# Reading a Binder's Interface, One Mutation at a Time

The target is the glycine cleavage system H protein from Taeniidae, a family of tapeworms. H proteins shuttle reaction intermediates between the enzymes that break down glycine. Every structure and every binding outcome here is computed; none has been measured.

Target sequence: MVLLGIMSRLRWIRQVPSLVSPKTLSVIGTRPMSSLKYTKTHEWIRPEDGTYTIGLSKFATDSIGDVVYVDLPDPGTKLKRGESFGNAESSKATSELFAPISGTVEEINEAVRDKPSLLNKSPENDGWLLKMKPDSSTTSDDLMTGEEYREFLRRDER

Starting binder sequence: MIEEIERLLARIEALLDRIDARPGGEGRKEARRALFEVLKERFRRAKAAGDYVELRRLKRLTEKFVRKLEKALQ

The predicted pose of the binder on its target:
């Protein structure tokens, strides 16, 4: 748990006896830190201010091998959850990319398009693929946490 | 299907030549050329092996690539 912004609010509360416990204020006053959520097809999402950033997991990029090309949609493209939005190409195979959520493509990572090896080098950071503005009722609650994803991978390594 | 993929690959090469004659975007040009070489080699192998599943995939990929390259010239 990360306590963003709670320090200043706790200073106020500590000067007056509180009817609300510090633990409750900690939880209420803090949004969870952004963390990756994963699909069974190895895409990740990261919530950001009003958008979601999407990429491929390190496991996926290691499995694909050296990526030579990434096919991405144009900004403004509407995607439904589970819809293919593009491909990552290596000398060995094509890996289809699937939308983790429904929404509209807001931005693509031009750096990955220009230098596909960035996807191999930094798949879960600088090698992000696109940013989406989610549809109004979209949620990521049914996607895997990092812990659940690592367990999923352990079962599938066979 | 083989002749069709051959025509698509020839079209891709012609489109790349036109795009590469423009200044700028050298990273994207390099990536497109790398994909073209990969598609040619996969096609050569799929053709030699009689791999119809791979040939169907390559047809779809080359068709999509042609459309993307034509759009880039617009």
């Amino acid at each position: 748990m990360v306590l963003l912004g709670i320090m200043s609010r706790l200073r106020w509360i500590r000067q007056v006896p509180s009817l609300v416990s510090p633990k409750t204020l900690s939880v209420i006053g803090t949004r969870p830190m952004s963390s990756l959520k994963y699909t069974k097809t190895h895409e990740w999402i990261r919530p950001e201010d009003g958008t979601y950033t999407i990429g491929l997991s390190k496991f996926a990029t290691d499995s694909i091998g050296d990526v030579v090309y990434v096919d991405l949609p144009d900004p403004g493209t509407k995607l439904k959850r589970g819809e293919s939005f593009g491909n990552a190409e290596s000398s060995k195979a094509t890996s289809e990319l699937f939308a983790p959520i429904s929404g509209t493509v807001e931005e693509i990572n031009e750096a990955v398009r220009d230098k596909p090896s960035l996807l191999n080098k930094s798949p879960e950071n600088d090698g992000w693929l696109l940013k989406m503005k989610p549809d109004s009722s979209t949620t990521s609650d049914d996607l895997m946490t990092g812990e659940e994803y690592r367990e999923f991978l352990r079962r599938d390594e066979r | 299907m083989i002749e069709e993929i051959e025509r698509l690959l020839a079209r891709i090469e012609a489109l790349l030549d036109r795009i590469d004659a423009r200044p700028g975007g050298e990273g994207r040009k390099e990536a497109r050329r790398a994909l073209f070489e990969v598609l040619k080699e996969r096609f050569r192998r799929a053709k030699a092996a009689g791999d119809y599943v791979e040939l169907r995939r390559l047809k779809r990929l080359t068709e999509k690539f042609v459309r993307k390259l034509e759009k880039a010239l617009q």

The binder is a small helical protein that meets the target through its second and third helices. On helix 2, Arg28 forms salt bridges with the target's Glu110 and Asp114, Ala31 rests against Pro116, Leu35 covers Tyr69 and Glu89, and Arg42 pairs with Glu89. On helix 3, Phe65 sits on Tyr69, while Lys64, Lys68 and Lys71 face the acidic residues Asp71 and Asp74. Each round mutates the best design so far, which we call the parent.

## Glutamine for Gly27, alanine for Arg32, arginine for Leu35, lysine for Arg57

In the parent, Leu35 packs against the target's Tyr69 and Glu89. Gly27 and Arg32 make only marginal contact, with Asp114 and Tyr69 respectively, and Arg57 has no steady contact. If all four mutations were made, would binding to the target suffer?

Result: Yes, binding is predicted to suffer, and the parent stays. Arg35 still lies on Tyr69 and gains a salt bridge with Glu89, while Gln27 packs on Asp114, but Arg28 loses its packing there. Putting a charge where leucine offered a nonpolar surface may be part of the cost, though four mutations share the result.

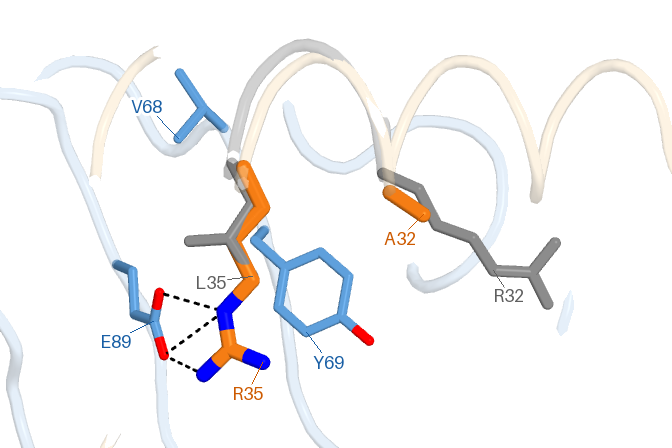
Arginine in place of Leu35 and alanine in place of Arg32, old side chains gray and new ones orange, near the target's Val68, Tyr69 and Glu89 in blue. The close-ups each come from a single predicted structure, whose polar contacts are dashed; some don't hold up in repeat predictions, and the text doesn't count them.

## Tryptophan in place of Phe65

Phe65, on helix 3, packs against the target's Tyr69. Classify the tryptophan variant as affinity-enhancing, affinity-reducing or neutral toward the target.

Result: Affinity-reducing by prediction, and by a large margin, so the parent stays. The model finds no reliable placement for this variant, leaving no new contacts to read. Tryptophan is also aromatic, so its larger size is the likelier problem.

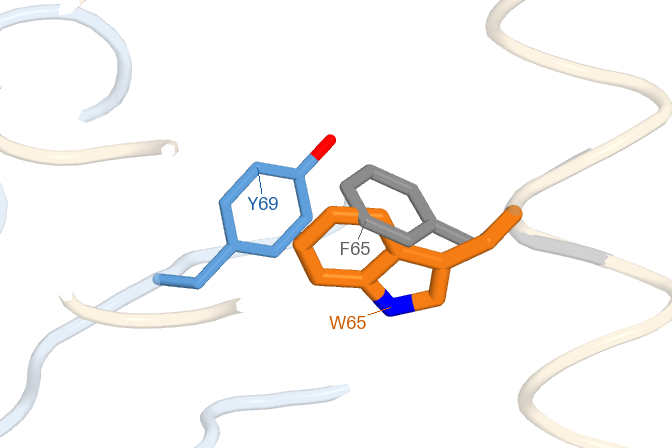
Tryptophan in place of Phe65, laid onto the earlier design's pose, with the target's Tyr69.

## Tyrosine for Arg28, aspartate for Ala31, phenylalanine for Leu35, tryptophan for Phe65

Arg28 bridges the target's Glu110 and Asp114, Ala31 touches Pro116, and Leu35 and Phe65 both cover Tyr69. Should I expect this foursome to leave binding intact, or change it?

Result: Change it, much for the worse, according to the prediction; the parent stays. Again the binder has no dependable pose. Swapping Arg28 for tyrosine removes a positive charge facing two acids, and Asp31 adds a negative one nearby, which plausibly hurts. Still, the tryptophan already failed alone, and the other three can't be judged separately.

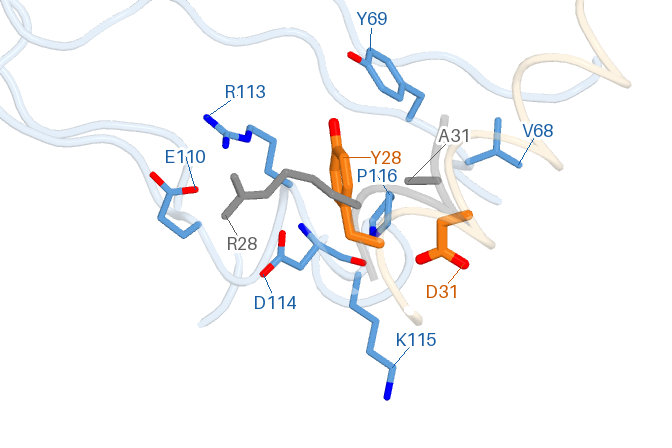
Tyrosine in place of Arg28 and aspartate in place of Ala31, laid onto the earlier design's pose, with the target's Val68, Tyr69, Glu110, Arg113, Asp114, Lys115 and Pro116.

## Glutamine in place of Arg42

Arg42, toward the far end of helix 2, has a salt bridge with the target's Glu89 and a hydrogen bond to Thr94. For the glutamine variant, indicate the direction of any change in binding to the target.

Result: Sharply downward: binding is predicted to deteriorate, and the parent stays. No trustworthy pose emerges. Glutamine is polar but uncharged, so it cannot replace the salt bridge with Glu89, probably a serious loss.

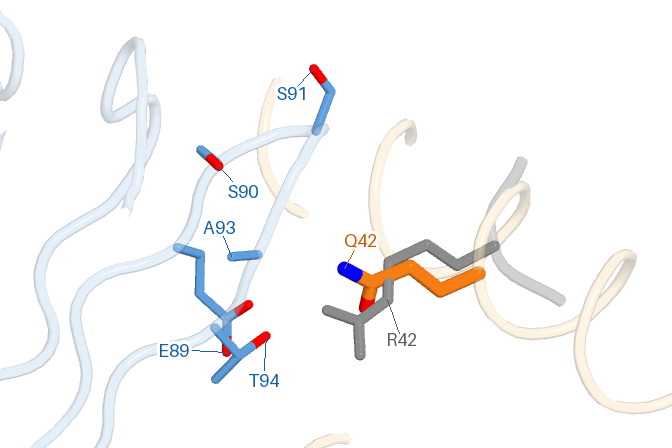
Glutamine in place of Arg42, with the target's Glu89, Ser90, Ser91, Ala93 and Thr94.

## Serine in place of Ala31

Ala31 sits in the middle of the helix 2 contact, against the target's Pro116. So, serine here: good idea or bad idea for binding?

Result: Good idea; affinity is predicted to rise, and this variant becomes the parent. Ser31 keeps the contact with Pro116 and adds a hydrogen bond to the backbone of Val68. That small polar gain is the likely benefit, and it comes despite Arg28 losing its salt bridge with Asp114 and Arg32 drawing near the like-charged Arg113.

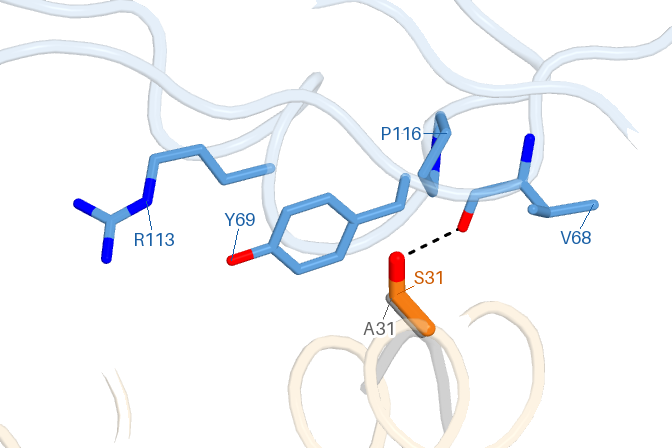
Serine in place of Ala31, with the target's Val68, Tyr69, Arg113 and Pro116.

## Alanine in place of Gly27

Gly27 lies near the start of helix 2 and only grazes the target's Asp114. If alanine took its place, would binding to the target suffer?

Result: Yes, severely, by prediction, so the parent stays. Ala27 has no steady contact with the target, and Arg32 is no longer close to Arg113, which should if anything help. The contacts don't explain so large a drop.

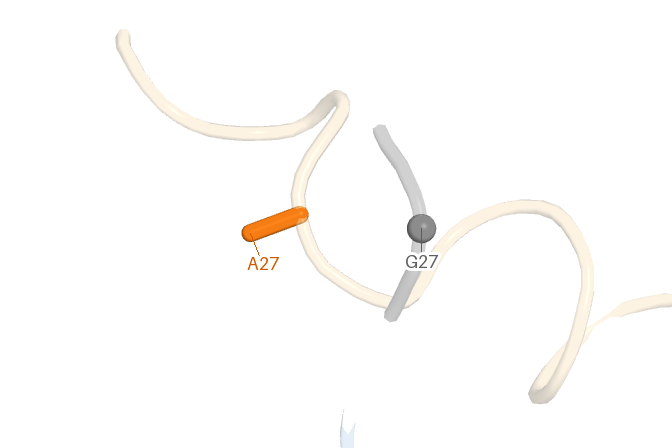
Alanine in place of Gly27, with the old binder laid onto the new pose and no target residue close enough to be drawn.

## Tyrosine for Arg32, arginine for Leu35, phenylalanine for Arg42, arginine for Lys68

In the parent, Arg32 sits near the target's Arg113, Leu35 packs on Tyr69 and Glu89, Arg42 holds Glu89 and Thr94, and Lys68 pairs with Asp71. Classify this variant as affinity-enhancing, affinity-reducing or neutral.

Result: Affinity-reducing, with a large predicted loss; the parent stays. Tyr32 now packs on Tyr69, Arg35 pairs with Glu89, and Arg68 keeps Asp71 but comes close to Arg113. Phe42 rests on Ala93 and Thr94, and Leu61 loses its contact with Thr94. Phenylalanine cannot form Arg42's salt bridge, a plausible weak point, but the round doesn't isolate it.

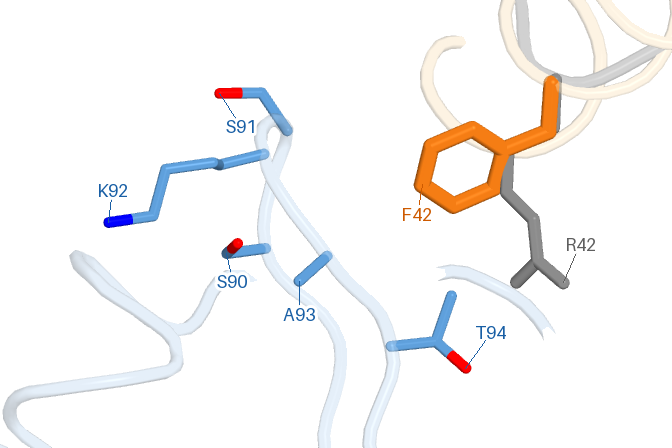
Phenylalanine in place of Arg42, with the old binder laid onto the new pose, near the target's Ser90, Ser91, Lys92, Ala93 and Thr94.

## Isoleucine in place of Leu61

Leu61, on helix 3, packs on the target's Thr94. Should I expect isoleucine to leave binding intact, or change it?

Result: Leave it intact, the prediction says: the two designs come out about level, and the parent stays. Ile61 packs on the same threonine, as one might expect from a side chain of equal size and similar greasiness.

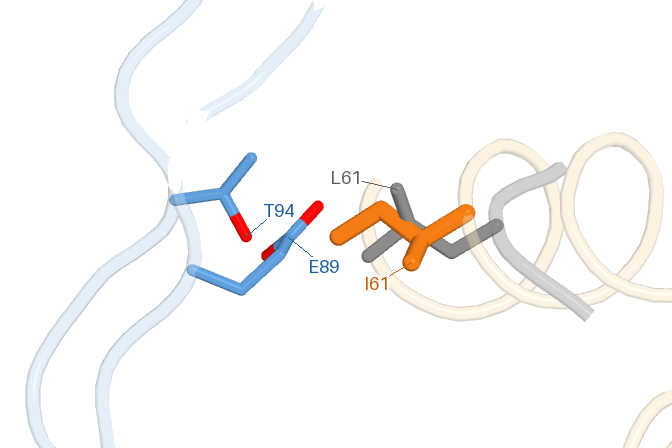
Isoleucine in place of Leu61, with the target's Glu89 and Thr94.

## Tryptophan for Arg42, lysine for Arg57, valine for Phe65, glutamate for Lys71

Arg42 holds the target's Glu89 and Thr94, Phe65 covers Tyr69, and Lys71 pairs with Asp74; Arg57 touches nothing steadily. For this variant, indicate the direction of any change in binding.

Result: Steeply downward in the prediction, and the parent stays. The variant has no convincing pose. Glu71 would set a negative charge facing Asp74, and tryptophan cannot pair with Glu89, so lost charge matching is a reasonable suspect, though the blame can't be divided.

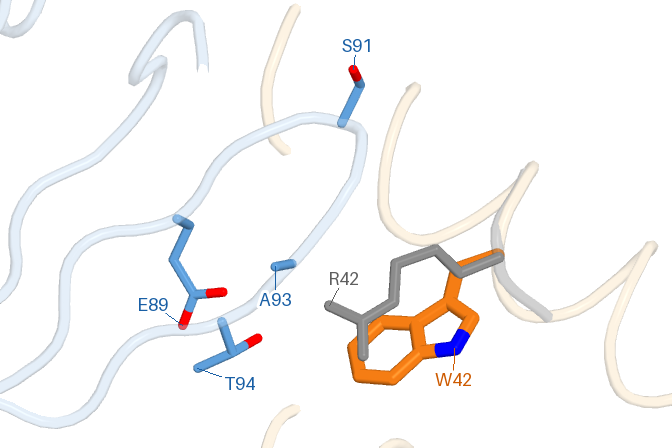
Tryptophan in place of Arg42, laid onto the earlier design's pose, with the target's Glu89, Ser91, Ala93 and Thr94.

## Valine in place of Leu35

Leu35 packs on the target's Tyr69 and Glu89. Valine is also nonpolar, but smaller. Good idea or bad idea for binding?

Result: Bad idea; binding is predicted to drop a long way, and the parent stays. The model cannot place this variant with confidence. Valine probably fills too little of the space over Tyr69 and Glu89.

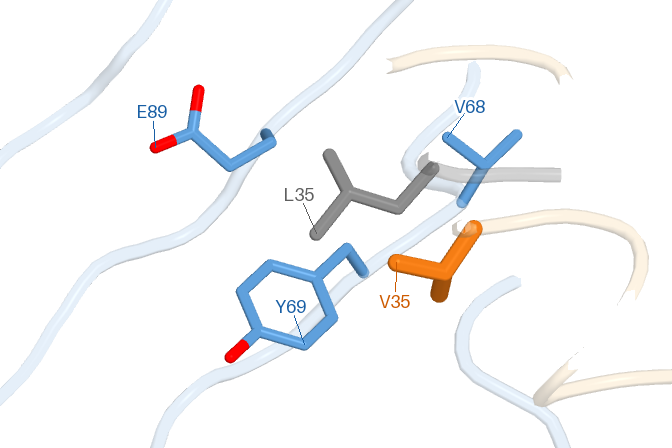
Valine in place of Leu35, with the target's Val68, Tyr69 and Glu89.

## Valine for Arg28, isoleucine for Ala34

Here the parent's Arg28 packs on the target's Tyr69 and Arg113, with hydrogen bonds to Tyr69 and to the backbone of Arg113. Ala34 packs on Val68. If both were mutated, would binding suffer?

Result: Yes, binding is predicted to weaken, and the parent stays. Val28 still packs on Arg113 and Asp114, and Ile34 stays on Val68. Valine cannot make arginine's polar contacts, the likelier cost, though the isoleucine may contribute.

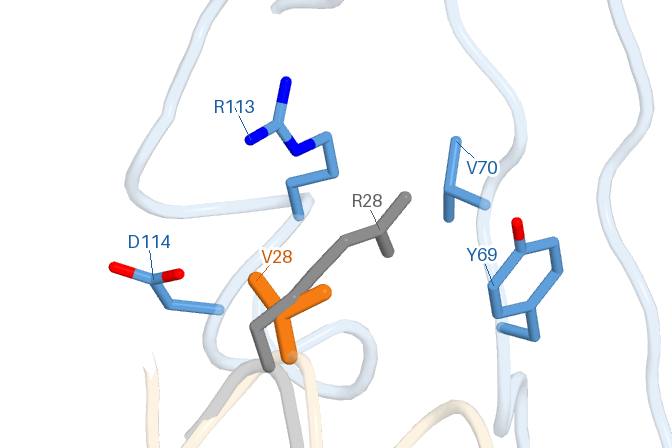
Valine in place of Arg28, with the target's Tyr69, Val70, Arg113 and Asp114.

## Arginine in place of Gly25

Gly25 is in the loop before helix 2 and has no steady contact with the target. Classify the arginine variant as affinity-enhancing, affinity-reducing or neutral.

Result: Affinity-enhancing, by prediction, and the variant becomes the parent. Arg25 packs on Asp114 and forms a salt bridge with it. Opposite charges meeting at a previously idle position are the likely reason.

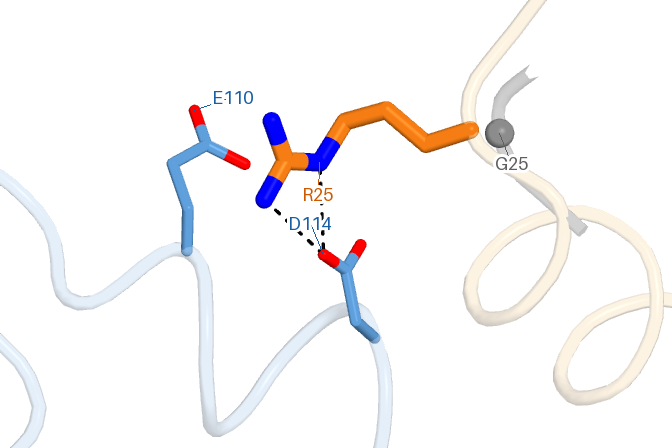
Arginine in place of Gly25, with the target's Glu110 and Asp114.

## Phenylalanine in place of Arg28

Arg28 packs on the target's Tyr69 and Arg113, with hydrogen bonds to Tyr69 and the backbone of Val70. Should I expect phenylalanine to leave binding intact, or change it?

Result: Change it, for the worse, the model predicts; the parent stays. Phe28 packs on Asp114, and its backbone hydrogen-bonds with that residue's backbone. Arg32 gains contacts with Tyr69 and Arg113, but Arg25 now sits near the like-charged Arg113. The loss of Arg28's polar side chain seems to outweigh the gains.

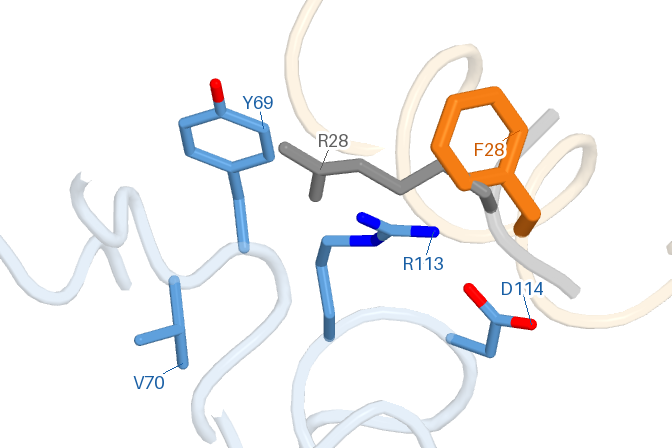
Phenylalanine in place of Arg28, with the target's Tyr69, Val70, Arg113 and Asp114.

## Glutamate for Arg42, arginine for Lys64

In this parent's pose Arg42 only brushes the target's Ser91 and Thr94, while Lys64 has a salt bridge with Asp71. For the double variant, indicate the direction of any change in binding.

Result: Strongly downward, as predicted, so the parent stays. Glu42 merely grazes Ser91, and Arg64 trades Asp71 for a hydrogen bond to Asn87. Ala34 and Lys71 also lose their contacts with Val68 and Asp74. A negative charge at position 42, in the neighborhood of Glu89, is a likely liability, but the pair was tested together.

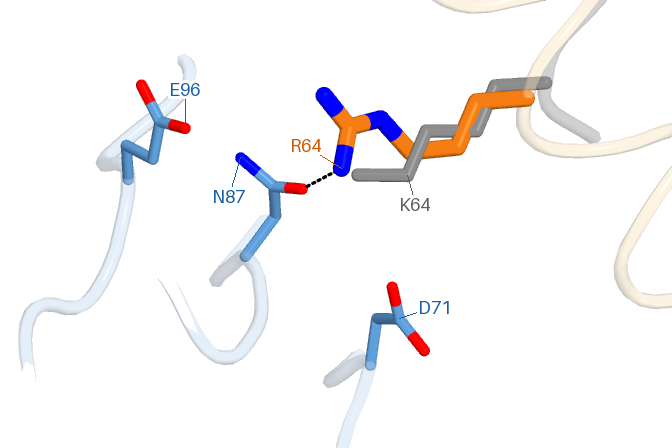
Arginine in place of Lys64, with the target's Asp71, Asn87 and Glu96.

## Tyrosine for Arg32, arginine for Lys68

Arg32 sits uncomfortably near the target's Arg113, and Lys68 pairs with Asp71. Both mutations appeared earlier in a larger set. On their own, good idea or bad idea?

Result: Good idea; affinity is predicted to rise, and the pair joins the parent. Tyr32 packs on Tyr69, and Arg68 reaches Asp71, Asp74 and the backbone of Leu72. Arg28 also forms salt bridges with Glu110 and Asp114, and Lys64 hydrogen-bonds to Asn87. Relieving the like-charge contact at position 32 probably helps, but the two mutations' shares are unknown.

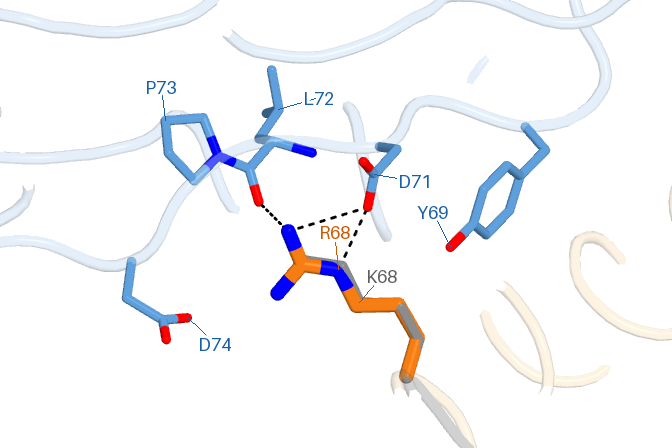
Arginine in place of Lys68, with the old binder laid onto the new pose, near the target's Tyr69, Asp71, Leu72, Pro73 and Asp74.

## Tyrosine for Leu35, tyrosine for Ala46, arginine for Lys47, lysine for Arg57

Leu35 packs on the target's Tyr69 and Glu89. Ala46, Lys47 and Arg57 have no steady contact with it. If these four mutations were made, would binding suffer?

Result: No, binding is predicted to improve, and the variant becomes the parent. Tyr35 keeps both packing contacts and adds a hydrogen bond to Glu89. Arg42 regains its salt bridge with Glu89 and bonds to the backbones of Ser90 and Ala93. Tyrosine's mix of aromatic ring and polar group suits this spot, a likely contributor; the other three still touch nothing, so their effect is unclear.

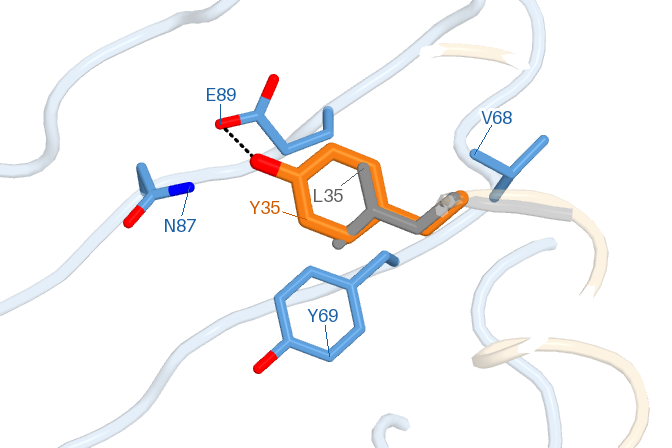
Tyrosine in place of Leu35, with the target's Val68, Tyr69, Asn87 and Glu89.

## The best design

The last variant is the overall best, predicted to bind far better than the start, with a confidently modelled interface.

Final binder sequence: MIEEIERLLARIEALLDRIDARPGREGRKESYRAYFEVLKERFRRYRAAGDYVELRKLKRLTEKFVRRLEKALQ

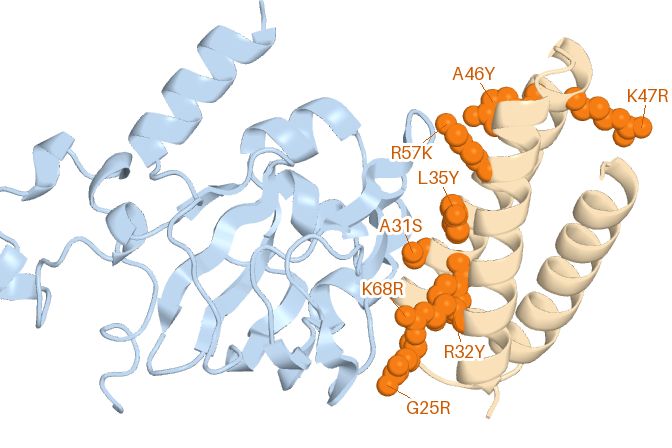
The whole final complex, target pale blue and binder pale orange, with the side chains that differ from the start as orange spheres.

## What this target wants from a binder

The predictions favor positive charge opposite the target's acidic patches. Arginine does best at position 28, near Glu110 and Asp114, where valine and phenylalanine both fall short, and at position 42, near Glu89, where every replacement tried goes with a large loss. Arginine at 25 adds another partner for Asp114. Lysine at 64 and 71 and arginine at 68 suit Asp71 and Asp74, though evidence for these three comes only from combined mutations.

Around Tyr69, the predictions favor well-sized, largely nonpolar side chains: phenylalanine at 65, not tryptophan, and leucine or, in a successful group, tyrosine at 35, not the smaller valine. Tyrosine at 32 looks promising, but only alongside other changes. A small serine at 31 suits Pro116 and the backbone of Val68, and position 61 accepts leucine or isoleucine equally.

What to avoid is negative charge facing these acids, extra positive charge crowding Arg113, and any casual change to Gly27, whose importance the contacts leave unexplained.